The surface that the binder covers on its target, a bacterial protein containing a glycoside hydrolase family 19 catalytic domain, takes in a helix near the N-terminus, a helix near the C-terminus and an adjoining loop. It combines hydrophobic side chains with several charged ones. The binder is a 75-residue minibinder, and every substitution described here is made in it. However plausible they seem, the structures and binding effects that follow are computed, and none has been measured.

The target sequence is: MPQATASRIDLYYQPLLTAMPKYGITSELQIAHFLAQLAHESGSFLYPEELASGEAYEGRNDLGNKQPGDGRRFKGRGLIQLTGRANYTRYSQASGQDFLAHPERIANEPLLAVDVACWFWADKRIGAMADRDDVKAVTKAINGQADGPNTHLKARLEFLFRAKALIGI

The starting design, which serves as the first incumbent, is: MTRRERINKIYFGVVLMSGMGFVKEVFPRDMTAEELKEYLEKLPDAELERVYRRMNAAYDRWEAEERRRGRRRRR

This is the structural model for those sequences.
Amino acid sequence: MPQATASRIDLYYQPLLTAMPKYGITSELQIAHFLAQLAHESGSFLYPEELASGEAYEGRNDLGNKQPGDGRRFKGRGLIQLTGRANYTRYSQASGQDFLAHPERIANEPLLAVDVACWFWADKRIGAMADRDDVKAVTKAINGQADGPNTHLKARLEFLFRAKALIGI
Amino acid sequence: MTRRERINKIYFGVVLMSGMGFVKEVFPRDMTAEELKEYLEKLPDAELERVYRRMNAAYDRWEAEERRRGRRRRR
Repeated sequence: MPQATASRIDLYYQPLLTAMPKYGITSELQIAHFLAQLAHESGSFLYPEELASGEAYEGRNDLGNKQPGDGRRFKGRGLIQLTGRANYTRYSQASGQDFLAHPERIANEPLLAVDVACWFWADKRIGAMADRDDVKAVTKAINGQADGPNTHLKARLEFLFRAKALIGI
Repeated sequence: MTRRERINKIYFGVVLMSGMGFVKEVFPRDMTAEELKEYLEKLPDAELERVYRRMNAAYDRWEAEERRRGRRRRR
């Protein structure tokens, strides 16, 4: 039996240890909120790429999806489900890599799936929201809404409670 | 992998599997977070390895079930 049967835990553990400090995700509250949101957004790390086609995002101006096919091409990827041409452009600029040409890499490379999540968190300055334990603000920054029926705040809180308990806060 | 790393990966897995309902399949009883930490710190290395393997197996079973359901919980 090969020893290379890596669980998703093994796949993402070291990338998280590398990227979180790189992007300033260091306080216990920041880590608890970050892991809770990633677990929710990725389906407990099952989905580094959303299952849906991305058709629902076609033509969305708030996502920068102004060209035909942009919704499908720039659907949610990475553990934070980075979505939309505008966001892929910003991450490409920040990283110096061309994710408009190769959007699939964000899902297919574990280091990138984690790195983009940490980058997005830092880019949106979510750490300060987490430091004041403001789950609604954190959720709004990631989801775009803090108060809709599709926010699933209860599920996010369940992840958060478990993360806090294991960290000891 | 070191003992500390394996313990930390188990903690990480417990967070990921929050609300999935199969913690009892991995651990001998329901435990608070503090009880779990104490329990893991006292296990011999061989038993710690077995706990980690059971956790991964439980996660793999959950993953297979979720893929059959075709779910995306959000978006």

Trial 1 combines A33N, L36I and Y59I. Binder A33 rests on target A165, L36 grazes target L166, and Y59 lies against target R8 while hydrogen bonding to the backbone of target S44. Introduced into the incumbent, these substitutions produce no net change in predicted binding, and they are set aside. The new isoleucine at 59 meets target R8 and I9 but cannot make the hydrogen bond, while binder N33 and S18 each gain one to target R162. Gains and losses may roughly cancel.

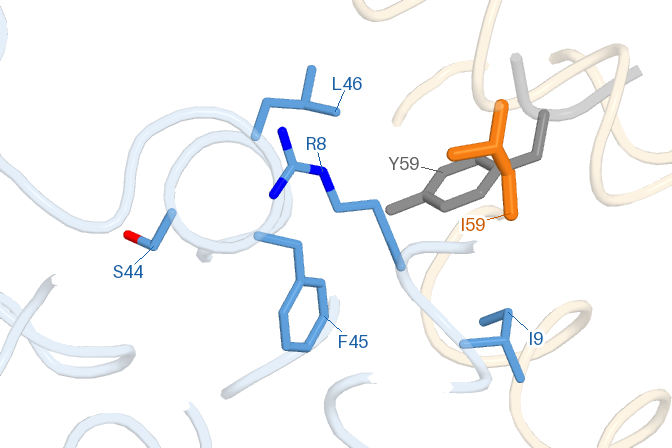
Y59I near target R8, I9 and S44, with the old side chain in gray, the new one in orange and target residues in blue. In every panel, a dashed line is a polar contact in that particular model; the text goes by what most predictions agree on, which may be fewer bonds.

Trial 2 makes K9Y, R72K and R75A. Binder K9 lies on target I9 and Y13 and forms a salt bridge with target D10, R75 pairs with target E41, and R72 has no lasting contact. Under these substitutions, predicted affinity falls sharply, and the incumbent stands. The variant cannot be placed reliably on the target. Removing both salt bridges is a plausible cause, although the substitutions cannot be judged separately.

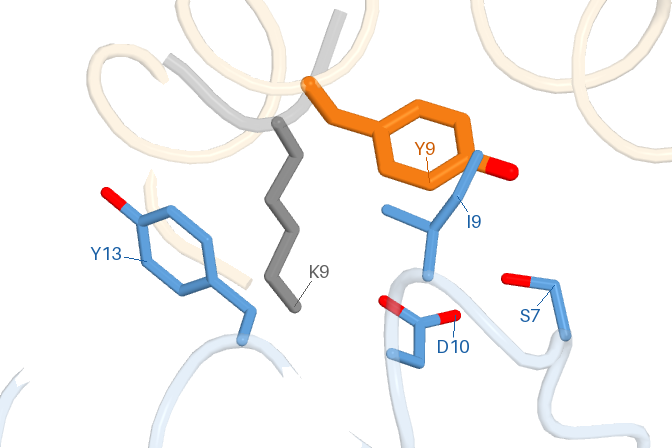
K9Y, superimposed on the earlier design's pose, beside target I9, D10 and Y13.

Trial 3 brings together V15L, L36M and K37Y. Binder V15 contacts target R162 and A163, L36 skims target L166, and K37 both rests on that leucine and hydrogen bonds to its backbone. As far as modelled binding goes, the combination is detrimental, and it is dropped. Binder L15 reaches further, adding target L35 and F159, but M36 and Y37 keep no steady contact. Their disengagement may outweigh the added packing.

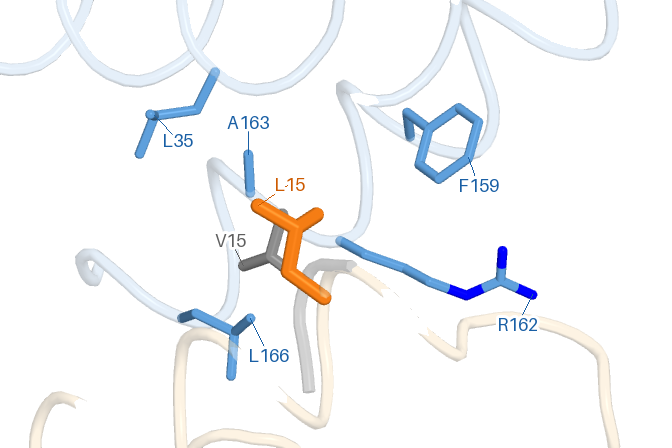
V15L among target L35, F159, R162 and A163.

Trial 4 pairs K37N with E66D, shortening the lysine that reaches target L166 and a glutamate that only brushes target L46 and Y47. The pair produces a large loss in predicted binding and is not kept. No dependable pose emerges. Asparagine may be too short to reach the backbone of target L166, though E66D could also contribute.

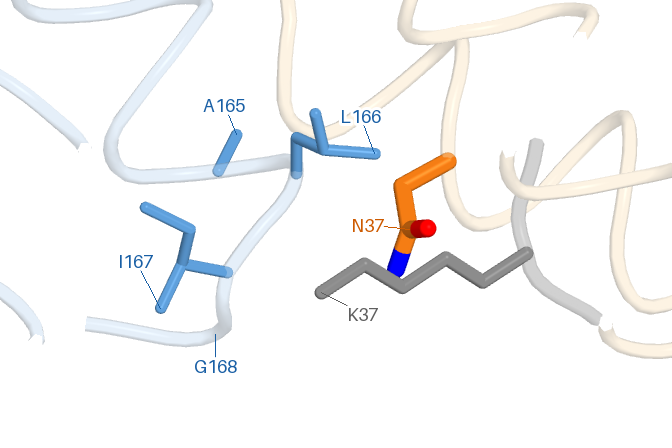
K37N opposite target A165, L166, I167 and G168.

Trial 5 makes R67Y and R72H. Binder R67 leans on target L46, close to the like charge of target R8, whereas R72 has no regular partner. Under this pair, computed affinity holds steady, and the incumbent is retained. Neither new residue engages the target consistently. Relief of the repulsion may be offset by the lost packing at position 67.

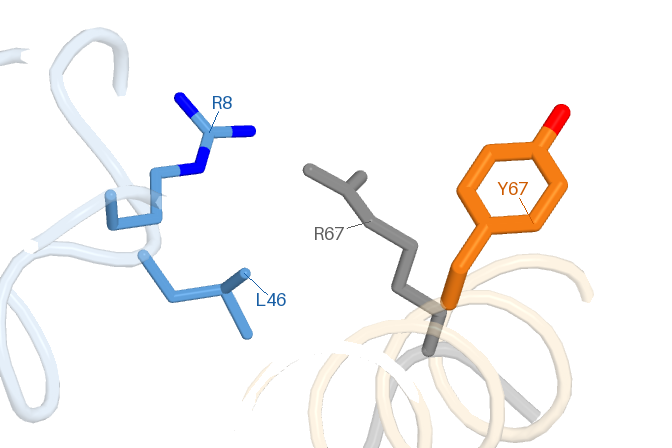
R67Y with target R8 and L46.

Trial 6 tests V15L alone, replacing the valine that sits on target R162 and A163. For predicted binding, the substitution is beneficial, and the variant becomes the incumbent. Leucine keeps both contacts, extends to target L35 and F159, and gains a backbone hydrogen bond to target R162. Its extra carbon probably fills hydrophobic space that valine leaves open. The loss in trial 3 therefore seems to stem from L36M, K37Y or both.

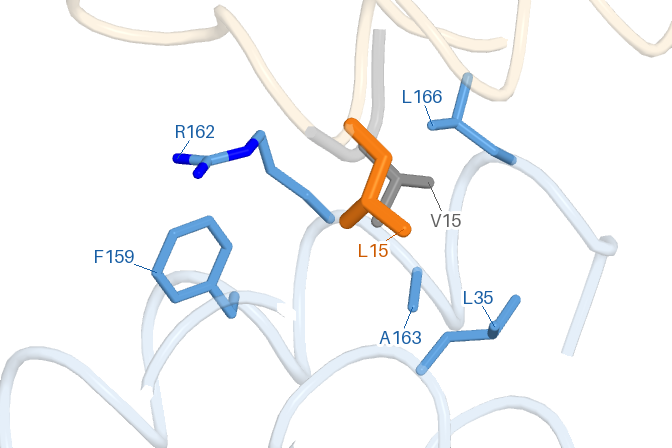
V15L between target L35, F159, R162 and A163.

Trial 7 combines F12L and R72H. Binder F12 touches target I9, Y13, L16 and F45, while R72 has no lasting contact. Introduced into the incumbent, the pair produces a gain in predicted binding, and both substitutions are carried forward. Binder L12 retains only target I9 and F45, but the binder's L16 now reaches target A39. The smaller side chain may let the helix seat more closely. Because H72 stays unengaged, F12L is the likelier cause, though it is not tested alone.

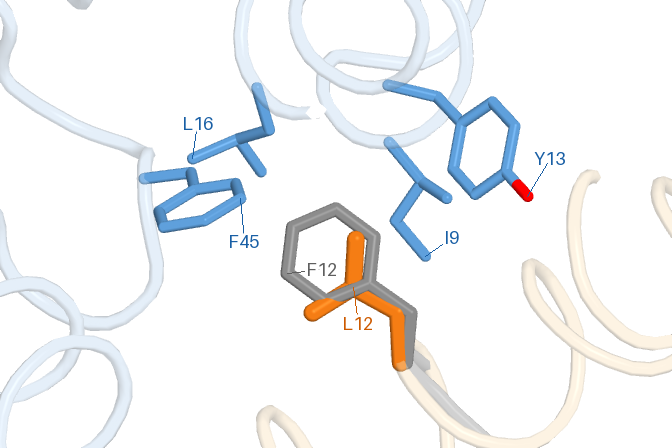
F12L beside target I9, Y13, L16 and F45.

Trial 8 makes K9I, L12Y and E63Q. Binder K9 and E63 form salt bridges with target D10 and R8, respectively, and L12 nestles against target I9 and F45. Under these substitutions, expected affinity goes down steeply, and the incumbent stays. The variant has no trustworthy pose. Two charge pairs are removed just as a bulky ring with a hydroxyl enters a hydrophobic site, and either change could be responsible.

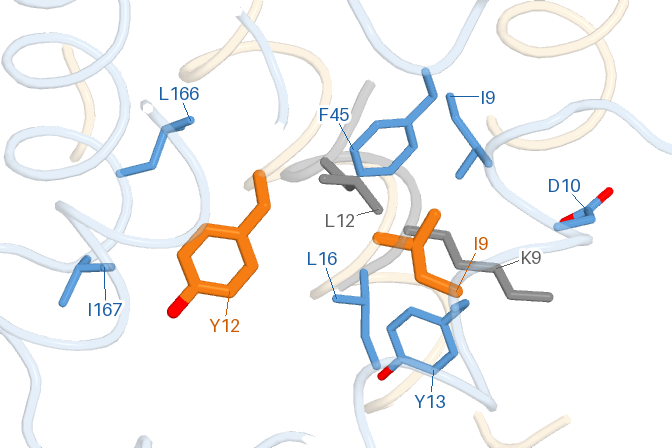
L12Y and K9I, overlaid on the earlier design's pose, near target I9, D10, Y13 and F45.

Trial 9 pairs L12Y with Y59F. Binder L12 contacts target I9 and F45, and Y59 covers target R8 and I9 while bonding to the backbone of target S44. As far as predicted binding goes, the pair is highly detrimental, and it is discarded. Again the binding arrangement is uncertain. Tyrosine at 12 is common to this trial and the previous one, which makes it suspect, but Y59F also removes a hydrogen-bonding hydroxyl.

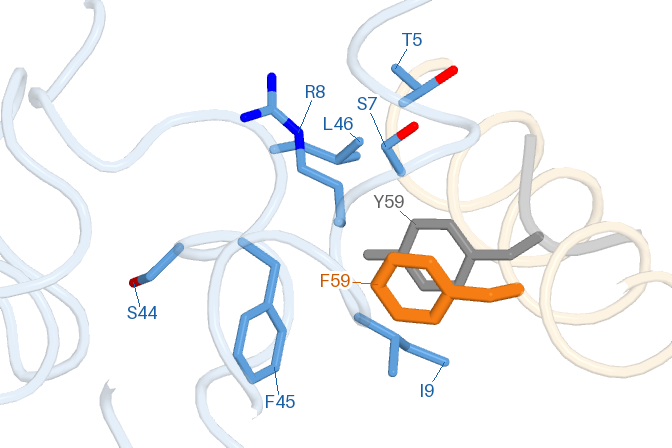
Y59F near target R8, I9, S44 and F45.

Trial 10 makes M17K, at a position with no steady target contact, and Y59M, at the tyrosine that spans target R8, I9 and S44. Together they produce a large loss in modelled binding, leaving the incumbent in place. Binder M59 touches only target I9, and K17 finds no partner. The binder's L16 also loses its backbone hydrogen bond to target S44, suggesting a loosened hold on that loop. Since trial 1 tolerates isoleucine at 59, the missing tyrosine is unlikely to be the whole explanation.

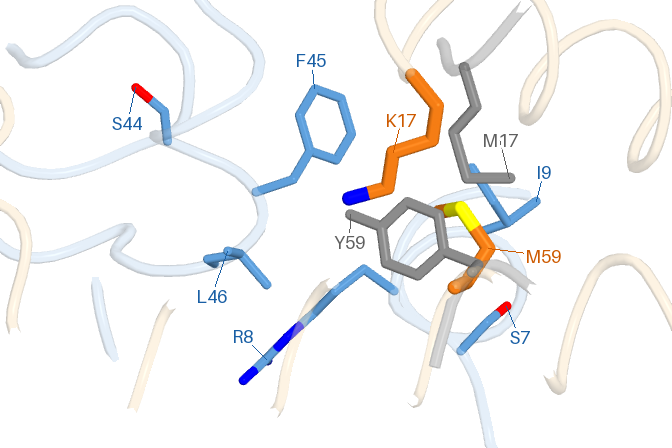
Y59M and M17K, shown with target R8, I9, S44 and F45.

Trial 11 combines E5D, L12M and Y52F. Binder E5 rests on target Y13 and hydrogen bonds to target Q14, L12 contacts target I9 and F45, and Y52 hydrogen bonds to target D10. Under this combination, predicted affinity drops markedly, and nothing is adopted. Binder D5 bonds to target Y13 instead, M12 trades target F45 for Y13 and L16, and F52 scarcely reaches target D10. The lost hydroxyl and the shifted hydrophobic packing are both plausible costs.

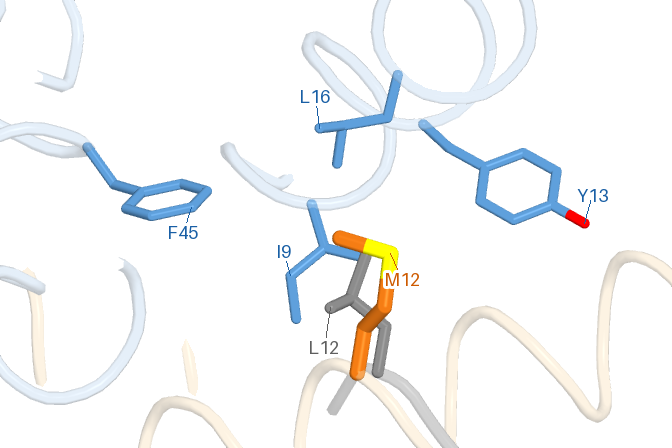
L12M among target I9, Y13, L16 and F45.

Trial 12 tests R74W in the binder's tail, where the arginine only skims target L51. In terms of computed binding, the substitution is neutral, and the incumbent is unchanged. The tryptophan spreads across target E41, S42, G43, Y47 and Q81. These contacts do not explain the flat result, although ordering a flexible tail may cost what the packing gains.

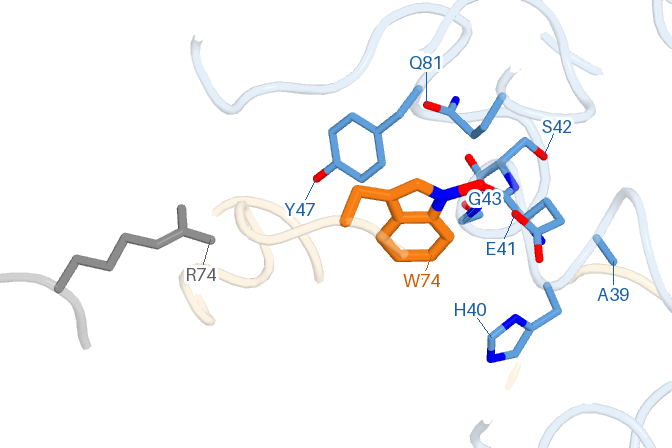
R74W near target E41, S42, G43 and Y47, with the old binder superimposed on the new pose.

Trial 13 makes K37R. In the incumbent, this lysine only brushes target A165 through G168. The substitution produces no net change in predicted binding and is not retained. Arginine hydrogen bonds to the backbone of target A165, but such a bond at the interface rim probably gains little over one to water.

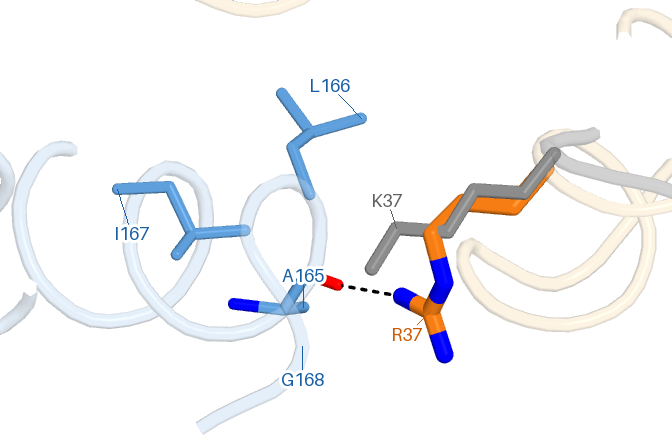
K37R facing target A165, L166, I167 and G168.

Trial 14 combines S18T, W62F and R74W. Binder S18 lies on target R162, W62 covers target S44 and L46, and R74 grazes target L51. Under these substitutions, predicted affinity goes up, and all three pass into the new incumbent. Binder T18 shifts to target E158 and F159, F62 keeps its predecessor's contacts, and W74 covers target H40 through G43 and Y47. Threonine's methyl group may suit target F159, and the smaller ring at 62 may help binder Y59 reach target L46, as it now does. R74W is neutral alone, so the gain seems to need at least one of its companions.

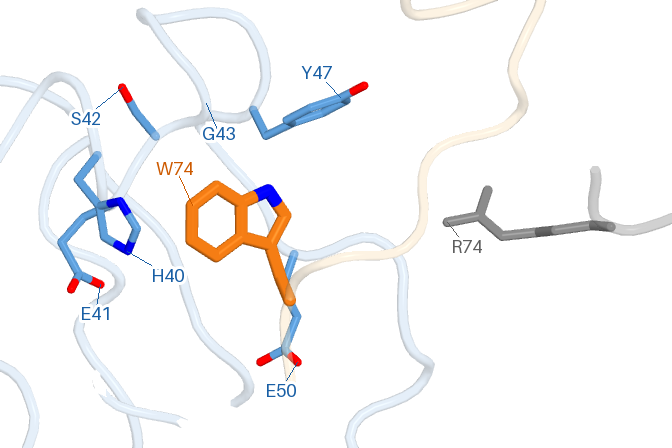
R74W beside target H40, E41, S42, G43 and Y47, with the old binder overlaid on the new pose.

Trial 15 makes K42A, removing a binder lysine with no lasting target contact. As far as expected binding goes, the substitution is neutral, and the incumbent stands. The alanine is equally unengaged, consistent with a position outside the interface.

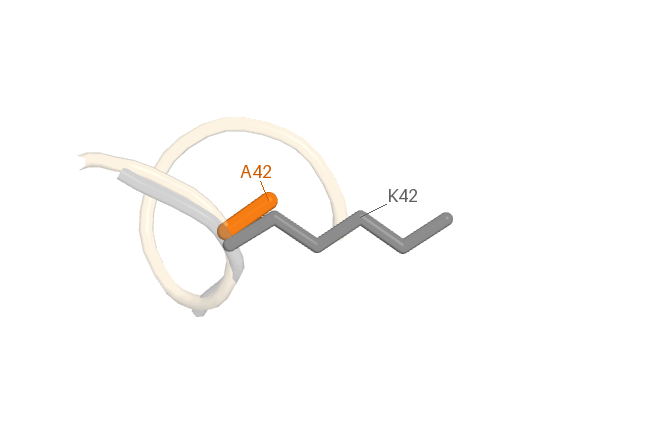
K42A, with no target residue near enough to be drawn.

Trial 16 makes L16H, K37M and R75A. Binder L16 sits among target I9, A39, S44 and F45, with a backbone hydrogen bond to that serine, whereas K37 and R75 make only glancing contacts. Introduced into the incumbent, the set produces a large loss in predicted binding and is abandoned. The complex cannot be modelled with confidence. A polar histidine in a largely hydrophobic site is the likeliest cause, though the other substitutions, each removing a positive charge, may contribute.

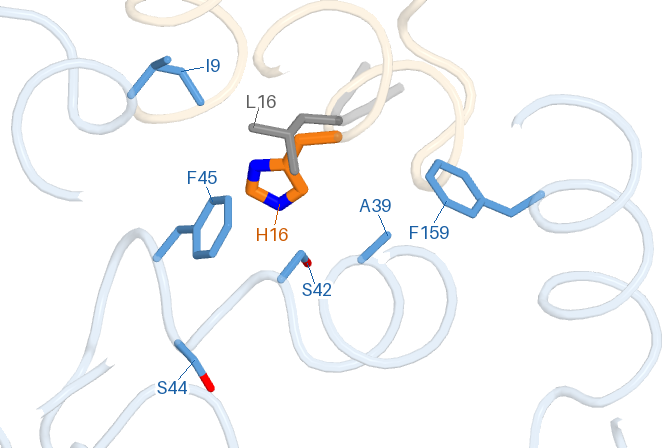
L16H among target I9, A39, S44 and F45.

Trial 17 pairs E34A with K37R. Binder E34 has no regular partner, and K37 skims target A165 through G168. Under the pair, modelled affinity holds steady, and the incumbent is kept. Binder A34 stays clear of the target, while R37 hydrogen bonds to the backbones of target A165 and L166. Further bonds form to target R162, but binder L12, T18 and F62 each lose some packing, which may offset them.

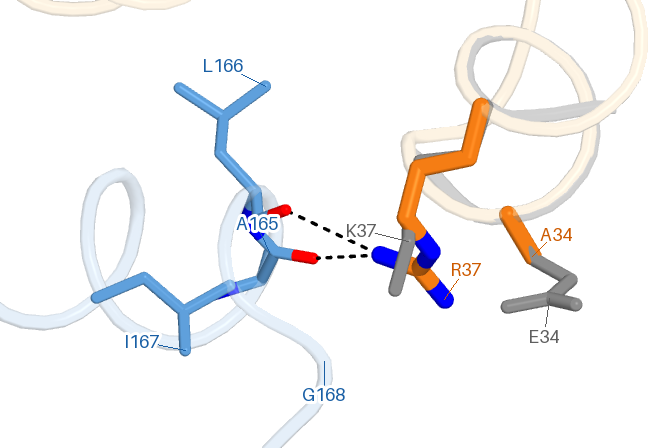
K37R and E34A, shown with target A165, L166, I167 and G168.

The best design overall is that of trial 14, which carries F12L, V15L, S18T, W62F, R72H and R74W. It has a confidently modelled interface and is predicted to bind far better than the starting design.

Its sequence is: MTRRERINKIYLGVLLMTGMGFVKEVFPRDMTAEELKEYLEKLPDAELERVYRRMNAAYDRFEAEERRRGRHRWR

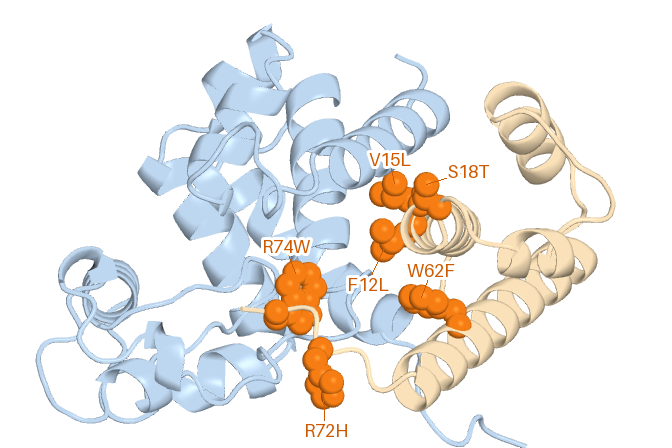
The final complex, with the target in pale blue, the binder in pale orange and the side chains that differ from the start as orange spheres.

For this target, the predictions favor a hydrophobic core of medium-sized side chains on the binder's first helix. Leucine at 15 reaches target L35 and F159 and is the one gain isolated to a single substitution. Leucine at 12 fits against target I9 and F45, and leucine at 16 lies against the same pair and target A39. Around this core, the favored design keeps binder K9 and Y52 paired with target D10, N8 bonded to target Y13, and Y59 bonded to the backbone of target S44. Threonine at 18, phenylalanine at 62 and tryptophan at 74 are supported as a group. Position 37 accepts lysine or arginine, while position 42 appears to matter little.

The predictions argue against tyrosine or methionine at 12, histidine at 16, uncharged residues at 9 or 37, alanine at 75, and phenylalanine at 52 or 59 or methionine at 59, although each is tested only alongside other substitutions. Extra contacts at the rim or in the tail bring no predicted gain by themselves. What the predictions favor most is a close hydrophobic fit at the center, with the polar contacts around it left intact.